# Fitting a nanobody to a charged helical surface

The site on this ribbon-helix-helix domain-containing protein from Pseudomonadota poses a problem of mixed chemistry. Its helices display aromatic and aliphatic side chains among arginines and acidic residues, so a binder has to cover greasy surface while accommodating charges of both signs. All structures and binding outcomes here were computed from modeled complexes, and none was measured.

Target sequence: MISQRDVTAPTTDPVKEFAVVKRSVVVDGHKTSVSLEDAFWSSLKDIAARRGLSLSMQIAAIDQHRRTSNLSSAIRLFVLDYFRERAISTMFIGERVTAPKLTSAH

Starting nanobody (VHH) sequence: QVQLVETGGGLVQAGGSLRLSCATSGFAVLLLSMGWYRQAPGKERELVASINLWDEANYADSVKGRFTISRDNAKNTISLEMNSLKPDDTAVYYCNIIRSFLKIEANWGQGTQVTVSS

Here is the predicted structure of the unmutated complex.
Amino acid sequence: MISQRDVTAPTTDPVKEFAVVKRSVVVDGHKTSVSLEDAFWSSLKDIAARRGLSLSMQIAAIDQHRRTSNLSSAIRLFVLDYFRERAISTMFIGERVTAPKLTSAH
Amino acid sequence: QVQLVETGGGLVQAGGSLRLSCATSGFAVLLLSMGWYRQAPGKERELVASINLWDEANYADSVKGRFTISRDNAKNTISLEMNSLKPDDTAVYYCNIIRSFLKIEANWGQGTQVTVSS
């Protein structure tokens, strides 16, 4: 019988690029913190840059009107909403000639 | 929860200009895909201009080149600059949210009347 040895599952360390990282930000003159994975943080920065907004202005708007108790959660939801809008626009354009109208604001 | 108040309508002669404003409270306009609609008597409400989260503007063919939608994040407003107005532009104008995957919604406001005389 083979004794137990190192043929089991490999050891894993947490992958740092997927970790939640706490960062300090200044929002409307107040220091606060956000805890985000690098992918969400970089996405938030990219959105602000594309829109010609300061990162702090964008975070302040999210913080002021958030529907959650957690600023980091509100940021993740906004990032998701931003990119989902692009995805719907791209898909709608590709399906415009064959698909029925999906939605309209009322 | 989100409240919308339209202002800036009035009576103008054909060829004239107006600037409409939509005051938004309860949510930040920079986080919303917003649009201007109009409704003439006996007609369906129609979207005439929109501005999305990517700050891209889109216009109905009937107003393209004459109308400009813009967003003012500091005042939490969206605006519609209307130039070269025609009698066919006569309607009540409304702003509203176009789309929110976070299900942020607003009731329609009272609108603002635009009347364009010959």
């Amino acid at each position: 019988m083979i004794s137990q040895r190192d043929v089991t599952a490999p050891t894993t360390d947490p992958v740092k690029e997927f970790a939640v990282v706490k960062r300090s930000v200044v929002v409307d003159g107040h220091k606060t913190s956000v805890s985000l994975e690098d992918a969400f943080w970089s996405s938030l920065k990219d959105i602000a840059a594309r829109r010609g907004l300061s990162l702090s202005m964008q975070i302040a708007a999210i913080d002021q009107h958030r529907r959650t108790s957690n600023l980091s959660s509100a940021i993740r939801l906004f990032v998701l909403d931003y990119f989902r809008e692009r995805a719907i626009s791209t898909m709608f354009i590709g399906e415009r000639v064959t698909a029925p109208k999906l939605t309209s604001a009322h | 929860q989100v409240q919308l108040v339209e202002t800036g309508g009035g009576l103008v002669q054909a060829g004239g200009s107006l600037r409409l404003s939509c005051a938004t409270s309860g949510f930040a306009v920079l986080l919303l895909s917003m649009g201007w609609y109009r409704q003439a008597p006996g007609k369906e409400r129609e979207l005439v201009a929109s501005i999305n989260l990517w700050d891209e503007a889109n216009y109905a063919d009937s107003v393209k080149g004459r109308f400009t939608i813009s967003r003012d994040n500091a005042k939490n407003t969206i605006s519609l600059e209307m130039n070269s107005l025609k009698p066919d532009d006569t309607a009540v104008y409304y702003c509203n949210i176009i789309r929110s995957f976070l299900k942020i919604e607003a009731n329609w406001g009272q609108g603002t009347q635009v009347t364009v005389s010959s």

Numbering runs sequentially along each chain and follows no antibody scheme. In the starting model, the binder's CDR1 loop lay against target A61, I62, H65 and F78, CDR2 met the region around target Y82, and CDR3 reached target L77 through I88. Each candidate was made from the best design so far, called the template.

## 1. F27I and Y59R

Binder F27, in CDR1, rested against target H65, while Y59, in CDR2, had no consistent partner. Applied to this binder, the pair was predicted to benefit binding, and it became the template.

I27 still touched H65, and R59 stayed free. The pose moved, however: binder G26 and L31 engaged target H65, binder R99 paired with target D81, and binder D55 lost its salt bridge to target R51. The gain may have come from this reseating.

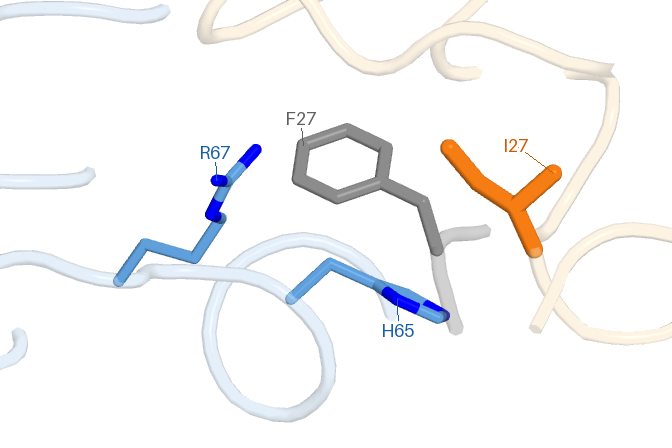
Binder F27I beside target H65 and R67, with the old side chain gray, the new one orange and target residues blue. The close-ups each come from a single predicted structure, whose polar contacts are dashed; the text follows the consensus of the predictions, so the two can differ.

## 2. L30V and W54F

In CDR1, L30 covered target L53, M57 and A61, and its backbone hydrogen-bonded to R51. In CDR2, W54 lay among target R50, Y82, F83 and R86 and hydrogen-bonded to the Y82 backbone. The variant was predicted to be a far worse binder than the template and was dropped.

No reliable pose emerged. Valine has less reach than leucine, and phenylalanine lacks the indole NH, so either mutation could have loosened an anchor.

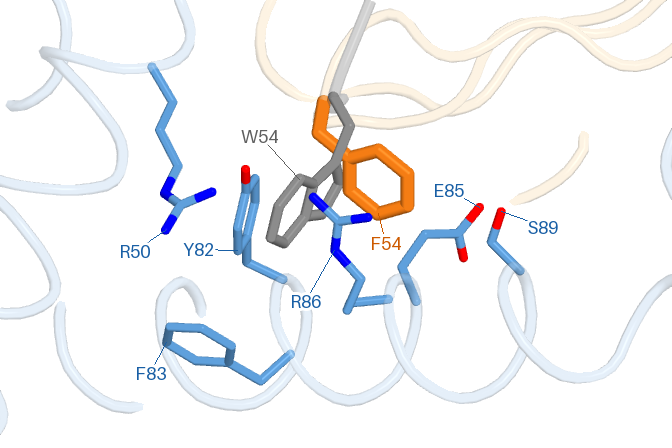
Binder W54F with target R50, Y82, F83 and R86.

## 3. N58L

Binder N58, in CDR2, made no lasting contact with the target. Taken alone, N58L was expected to bind about as tightly as the template, and it was not kept.

In a shifted pose, the leucine met target F92 and R96. These lie beyond the main site, where extra contact apparently added little.

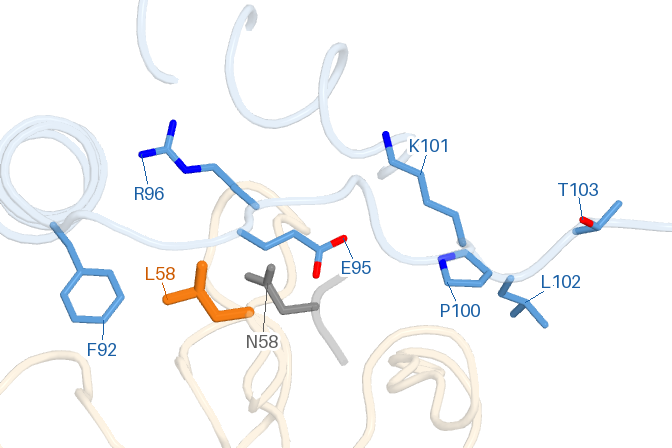
Binder N58L with target F92, R96 and nearby residues.

## 4. F101L and L102K

In the template's CDR3, F101 nestled among target I62, A74, L77 and F78. Binder L102 lay against target R66 and R67, with a backbone hydrogen bond to the latter. Introducing both mutations decreased predicted affinity, so the template stood.

The binder moved, leaving L101 on target L77 and D81 and K102 only grazing target T68. Withdrawing the ring from a hydrophobic patch was a plausible cost, although the two mutations were not separated here.

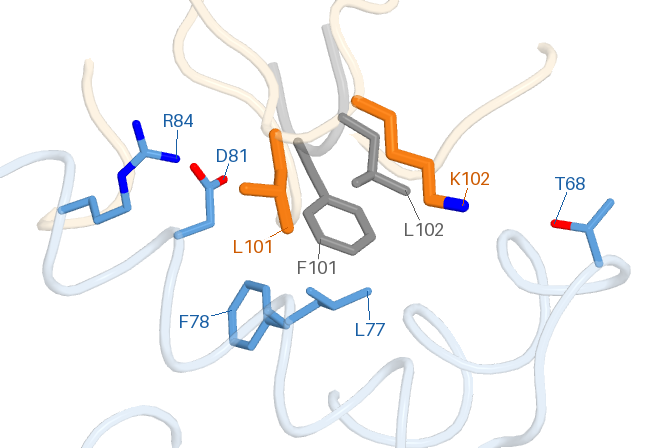
Binder F101L and L102K near target T68, L77 and D81, with the old binder laid onto the new pose.

## 5. R59S and F101V

This candidate changed the binder's unengaged R59 and again replaced the F101 ring that lay against target I62, A74, L77 and F78. Computed affinity diminished relative to the template, and neither mutation went forward.

V101 settled on target L77 and D81, while binder L102 traded target R66 for L77. Since neither residue at position 59 had a steady partner, the smaller side chain at 101 was the likelier cause.

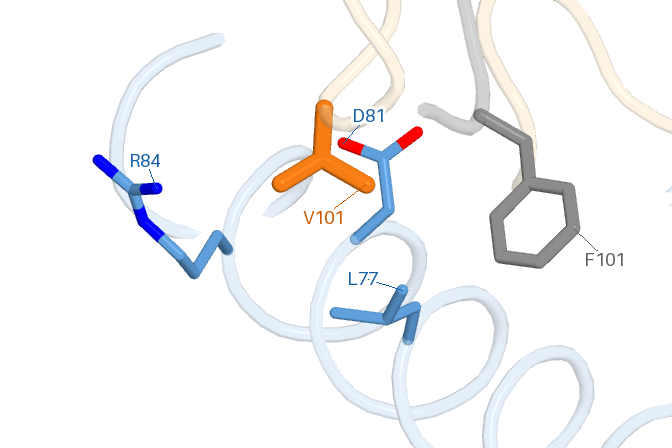
Binder F101V near target L77, D81 and R84, with the old binder laid onto the new pose.

## 6. L30G

This mutation removed the CDR1 side chain that spanned target L53, M57 and A61. It was predicted to be severely detrimental to binding and was discarded.

The complex could not be modeled with confidence. Glycine gives up the hydrophobic contact and also frees the backbone, which may have unsettled the hydrogen bond to target R51.

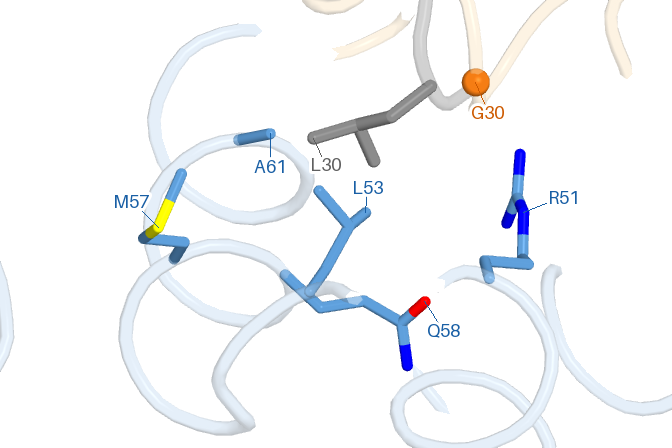
Binder L30G with target R51, L53, M57 and A61.

## 7. R59Y

Binder R59, which had no stable contact, was returned to the original tyrosine. The variant was predicted to be about as good a binder as the template, which kept R59.

Y59 found no partner either, although the pose shifted. This candidate differed from the start only by F27I, which suggested that F27I had supplied the gain in candidate 1.

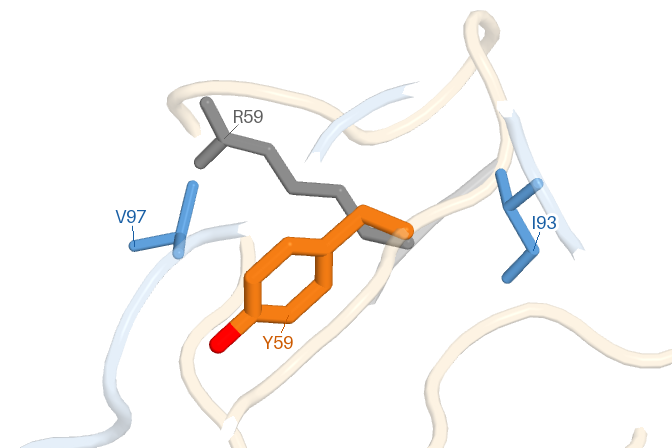
Binder R59Y with target I93 and V97, with the old binder laid onto the new pose.

## 8. L102R

In CDR3, L102 leaned on target R66 and R67. Taken alone, L102R was predicted to bind more tightly than the template, and it was carried forward.

R102 lay against target L77 and formed a salt bridge with D81, despite the nearby positive charge of R84. As the pose adjusted, binder D55 regained target R51, and binder F101 came to lie along target D81, R84, E85 and I88. Arginine probably suited this spot because it offers both a nonpolar stem and a charged tip.

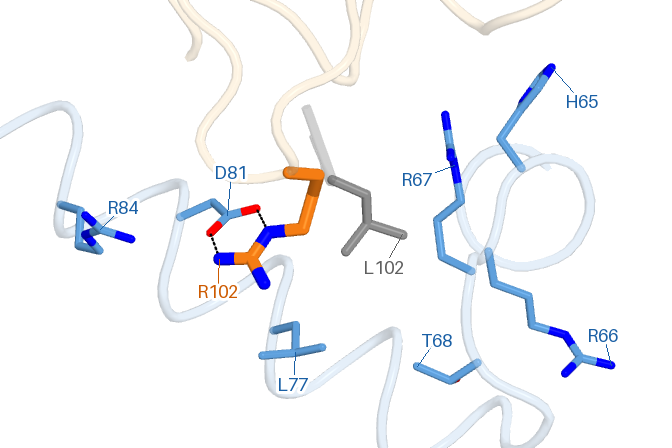
Binder L102R with target R66, R67, L77, D81 and R84.

## 9. I27F and F101R

Binder I27 touched target H65 and hydrogen-bonded to it through the backbone, while F101 covered target D81, R84, E85 and I88. Introducing the pair sharply decreased predicted affinity, and it was rejected.

F27 stayed on H65 without the hydrogen bond. R101 still reached target I88 but put a positive charge beside target R84, and binder R99 lost target E85 and I88. Repulsion in an already arginine-rich region was a likely contributor.

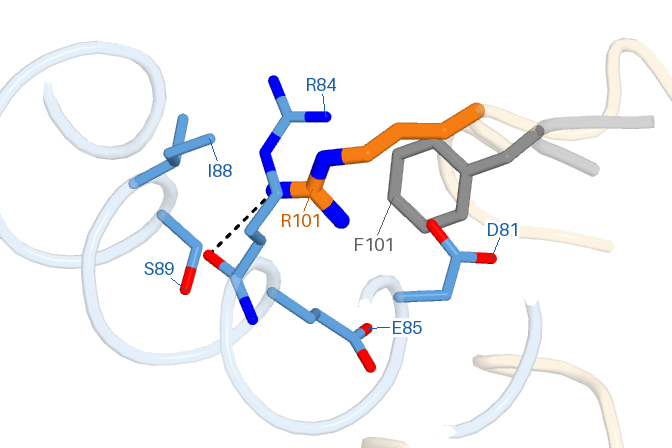
Binder F101R with target D81, R84, E85 and I88.

## 10. L30Q

In this template, binder L30 contacted target A61 and made its backbone hydrogen bond to target R51. With glutamine, modeled affinity diminished, so leucine stayed.

Q30 preserved both contacts, but the pose moved and the salt bridge from binder D55 to target R51 disappeared. The local contacts did not explain the result, though a polar amide may be poorly suited to this nonpolar patch.

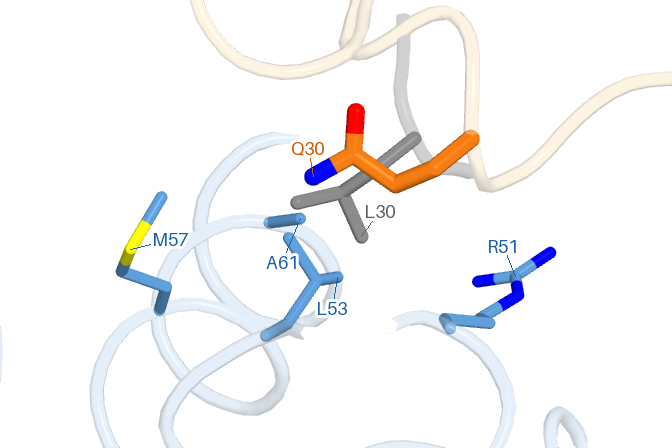
Binder L30Q with target R51, L53, M57 and A61.

## 11. F101L

The binder's F101 ring, lying along target D81, R84, E85 and I88, was now replaced by leucine with no accompanying mutation. This was predicted to be detrimental to binding and was not adopted.

L101 moved toward target L80, keeping D81 and R84 but leaving E85 and I88. It gained a backbone hydrogen bond to D81, while the salt bridges of binder D55 and R99 were lost. Hydrophobicity alone seemed insufficient, perhaps because a broad ring spans the helix better.

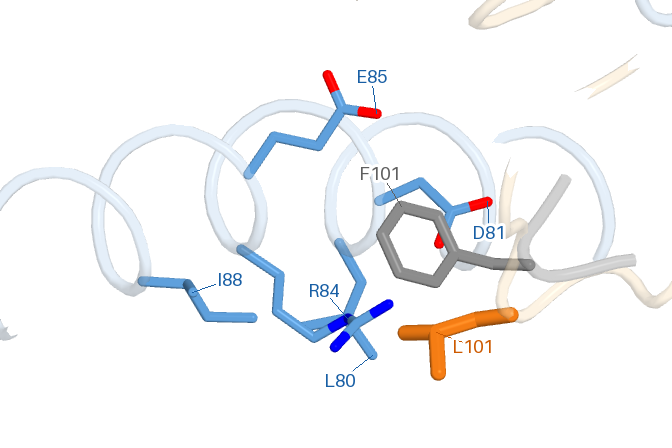
Binder F101L with target L80, D81, R84, E85 and I88.

## 12. S33F and I104L

S33, in CDR1, hydrogen-bonded to target E85, and I104, in CDR3, only brushed target R67. The variant was a far worse predicted binder than the template and was set aside.

F33 reached target E85, S89 and F92, while L104 remained marginal. Binder L53 and F101 both lost target D81. A bulky ring in place of a small hydroxyl group may have displaced the binder, though I104L could have contributed.

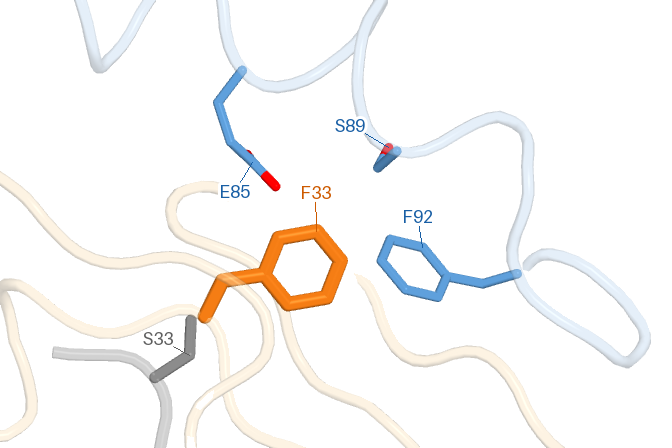
Binder S33F with target E85, S89 and F92.

## 13. I27F

Binder I27, which held target H65 through packing and a backbone hydrogen bond, reverted to phenylalanine. On its own, this variant was expected to bind about as tightly as the template, which retained I27.

F27 kept the packing but not the hydrogen bond. The result pointed to F101R as the main liability in candidate 9, and suggested that isoleucine's earlier advantage depended on the surrounding sequence.

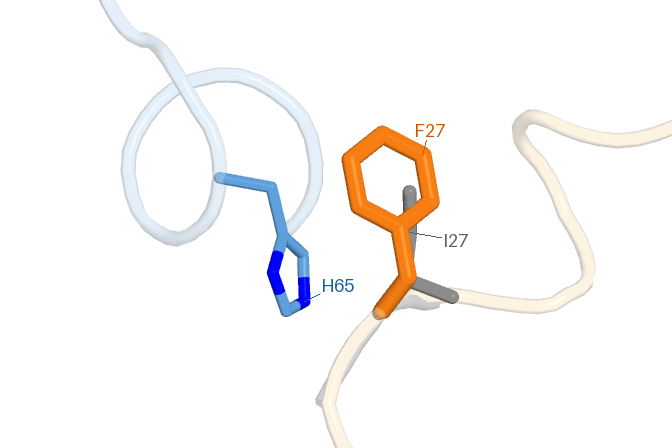
Binder I27F beside target H65.

## 14. N52E and L53M

In CDR2, N52 touched target E85. Binder L53 lay against target D81, Y82 and E85, with its backbone bonded to R51. Introducing these mutations decreased computed affinity, leaving the template in place.

E52 scarcely reached target S89, and M53 retained only R51 and Y82. Binder S33 and W54 also lost their hydrogen bonds. A new carboxylate near target E85 may have pushed the loop away, but the methionine's share was unresolved.

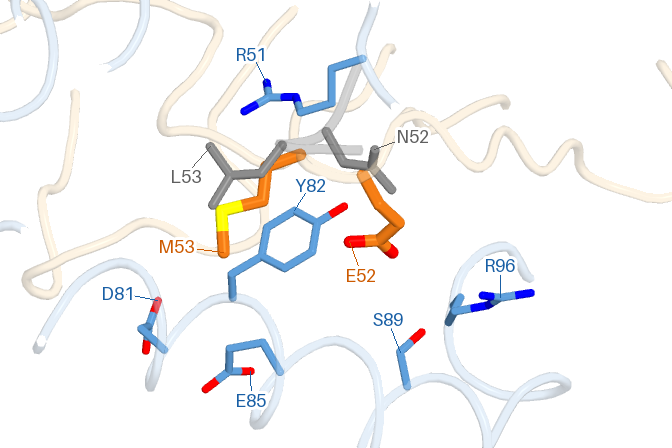
Binder N52E and L53M with target R51, D81, Y82, E85 and S89.

## 15. A28R and R99Y

A28, in CDR1, touched target A61 and made a backbone hydrogen bond to target H65. R99, in CDR3, paired with target E85 and rested on I88. Predicted affinity fell below the template's, and both mutations were dropped.

R28 kept A61 and Y99 kept I88, but the hydrogen bond and salt bridge were gone. Those losses probably outweighed the added packing by binder L30 and L31.

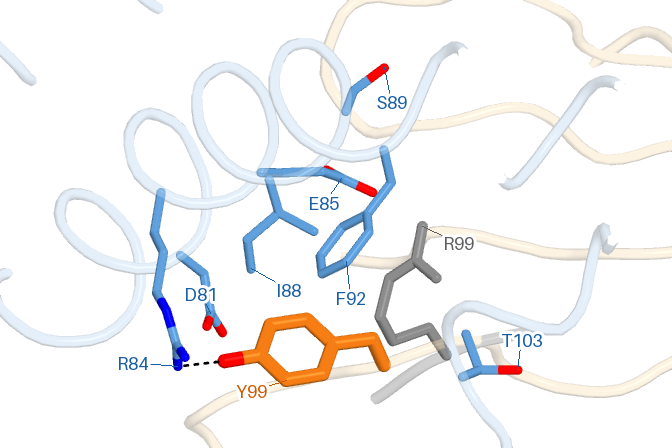
Binder R99Y with target E85, I88 and nearby residues.

## 16. I27Y and V29I

Both positions belong to CDR1, where I27 engaged target H65 and V29 had no persistent target contact. Applied together, the mutations were predicted to benefit binding and were kept.

Y27 lay against H65, while I29 remained unengaged. Elsewhere, binder L30 gained target M57, binder L31 gained target A61, and binder R102 made a backbone hydrogen bond to target R67. The benefit may have been indirect, through a better-seated loop, and could not be assigned to either mutation.

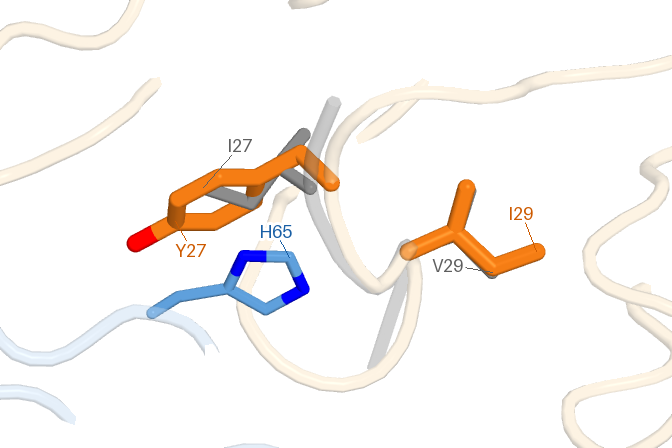
Binder I27Y and V29I near target H65.

## The resulting design

Candidate 16 was the best overall, differing from the start by F27Y, V29I, Y59R and L102R. It was predicted to bind far better than the starting nanobody, with moderate confidence in the modeled interface.

Final sequence: QVQLVETGGGLVQAGGSLRLSCATSGYAILLLSMGWYRQAPGKERELVASINLWDEANRADSVKGRFTISRDNAKNTISLEMNSLKPDDTAVYYCNIIRSFRKIEANWGQGTQVTVSS

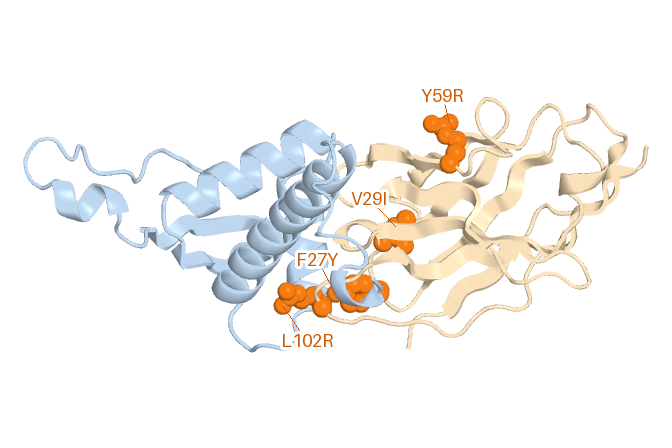
The whole final complex, with the target pale blue, the binder pale orange and side chains that differ from the start as orange spheres.

## What this target asks of a binder

The predictions favored hydrophobic anchors bordered by matched charges. Binder L30 and L31 covered the nonpolar surface around target M57, A61 and F78, while binder L53 and W54 gathered around target Y82. Single mutations supported leucine at binder position 30, phenylalanine at 101 and arginine at 102, beside target D81. Binder D55, E56 and R99 supplied salt bridges to target R51, R86 and E85, respectively.

Binder position 27 accommodated isoleucine or an aromatic ring against target H65, with tyrosine favored in combination with I29. Positions 58 and 59 made little difference when changed alone.

The models disfavored glycine or glutamine at binder position 30 and a smaller or positively charged residue at 101. On the weaker evidence of paired mutations, they also argued against bulk at 33, an acid at 52, and giving up W54 or R99. Overall, they favored keeping the leucine and aromatic anchors intact and placing charge where an opposite charge on the target could meet it.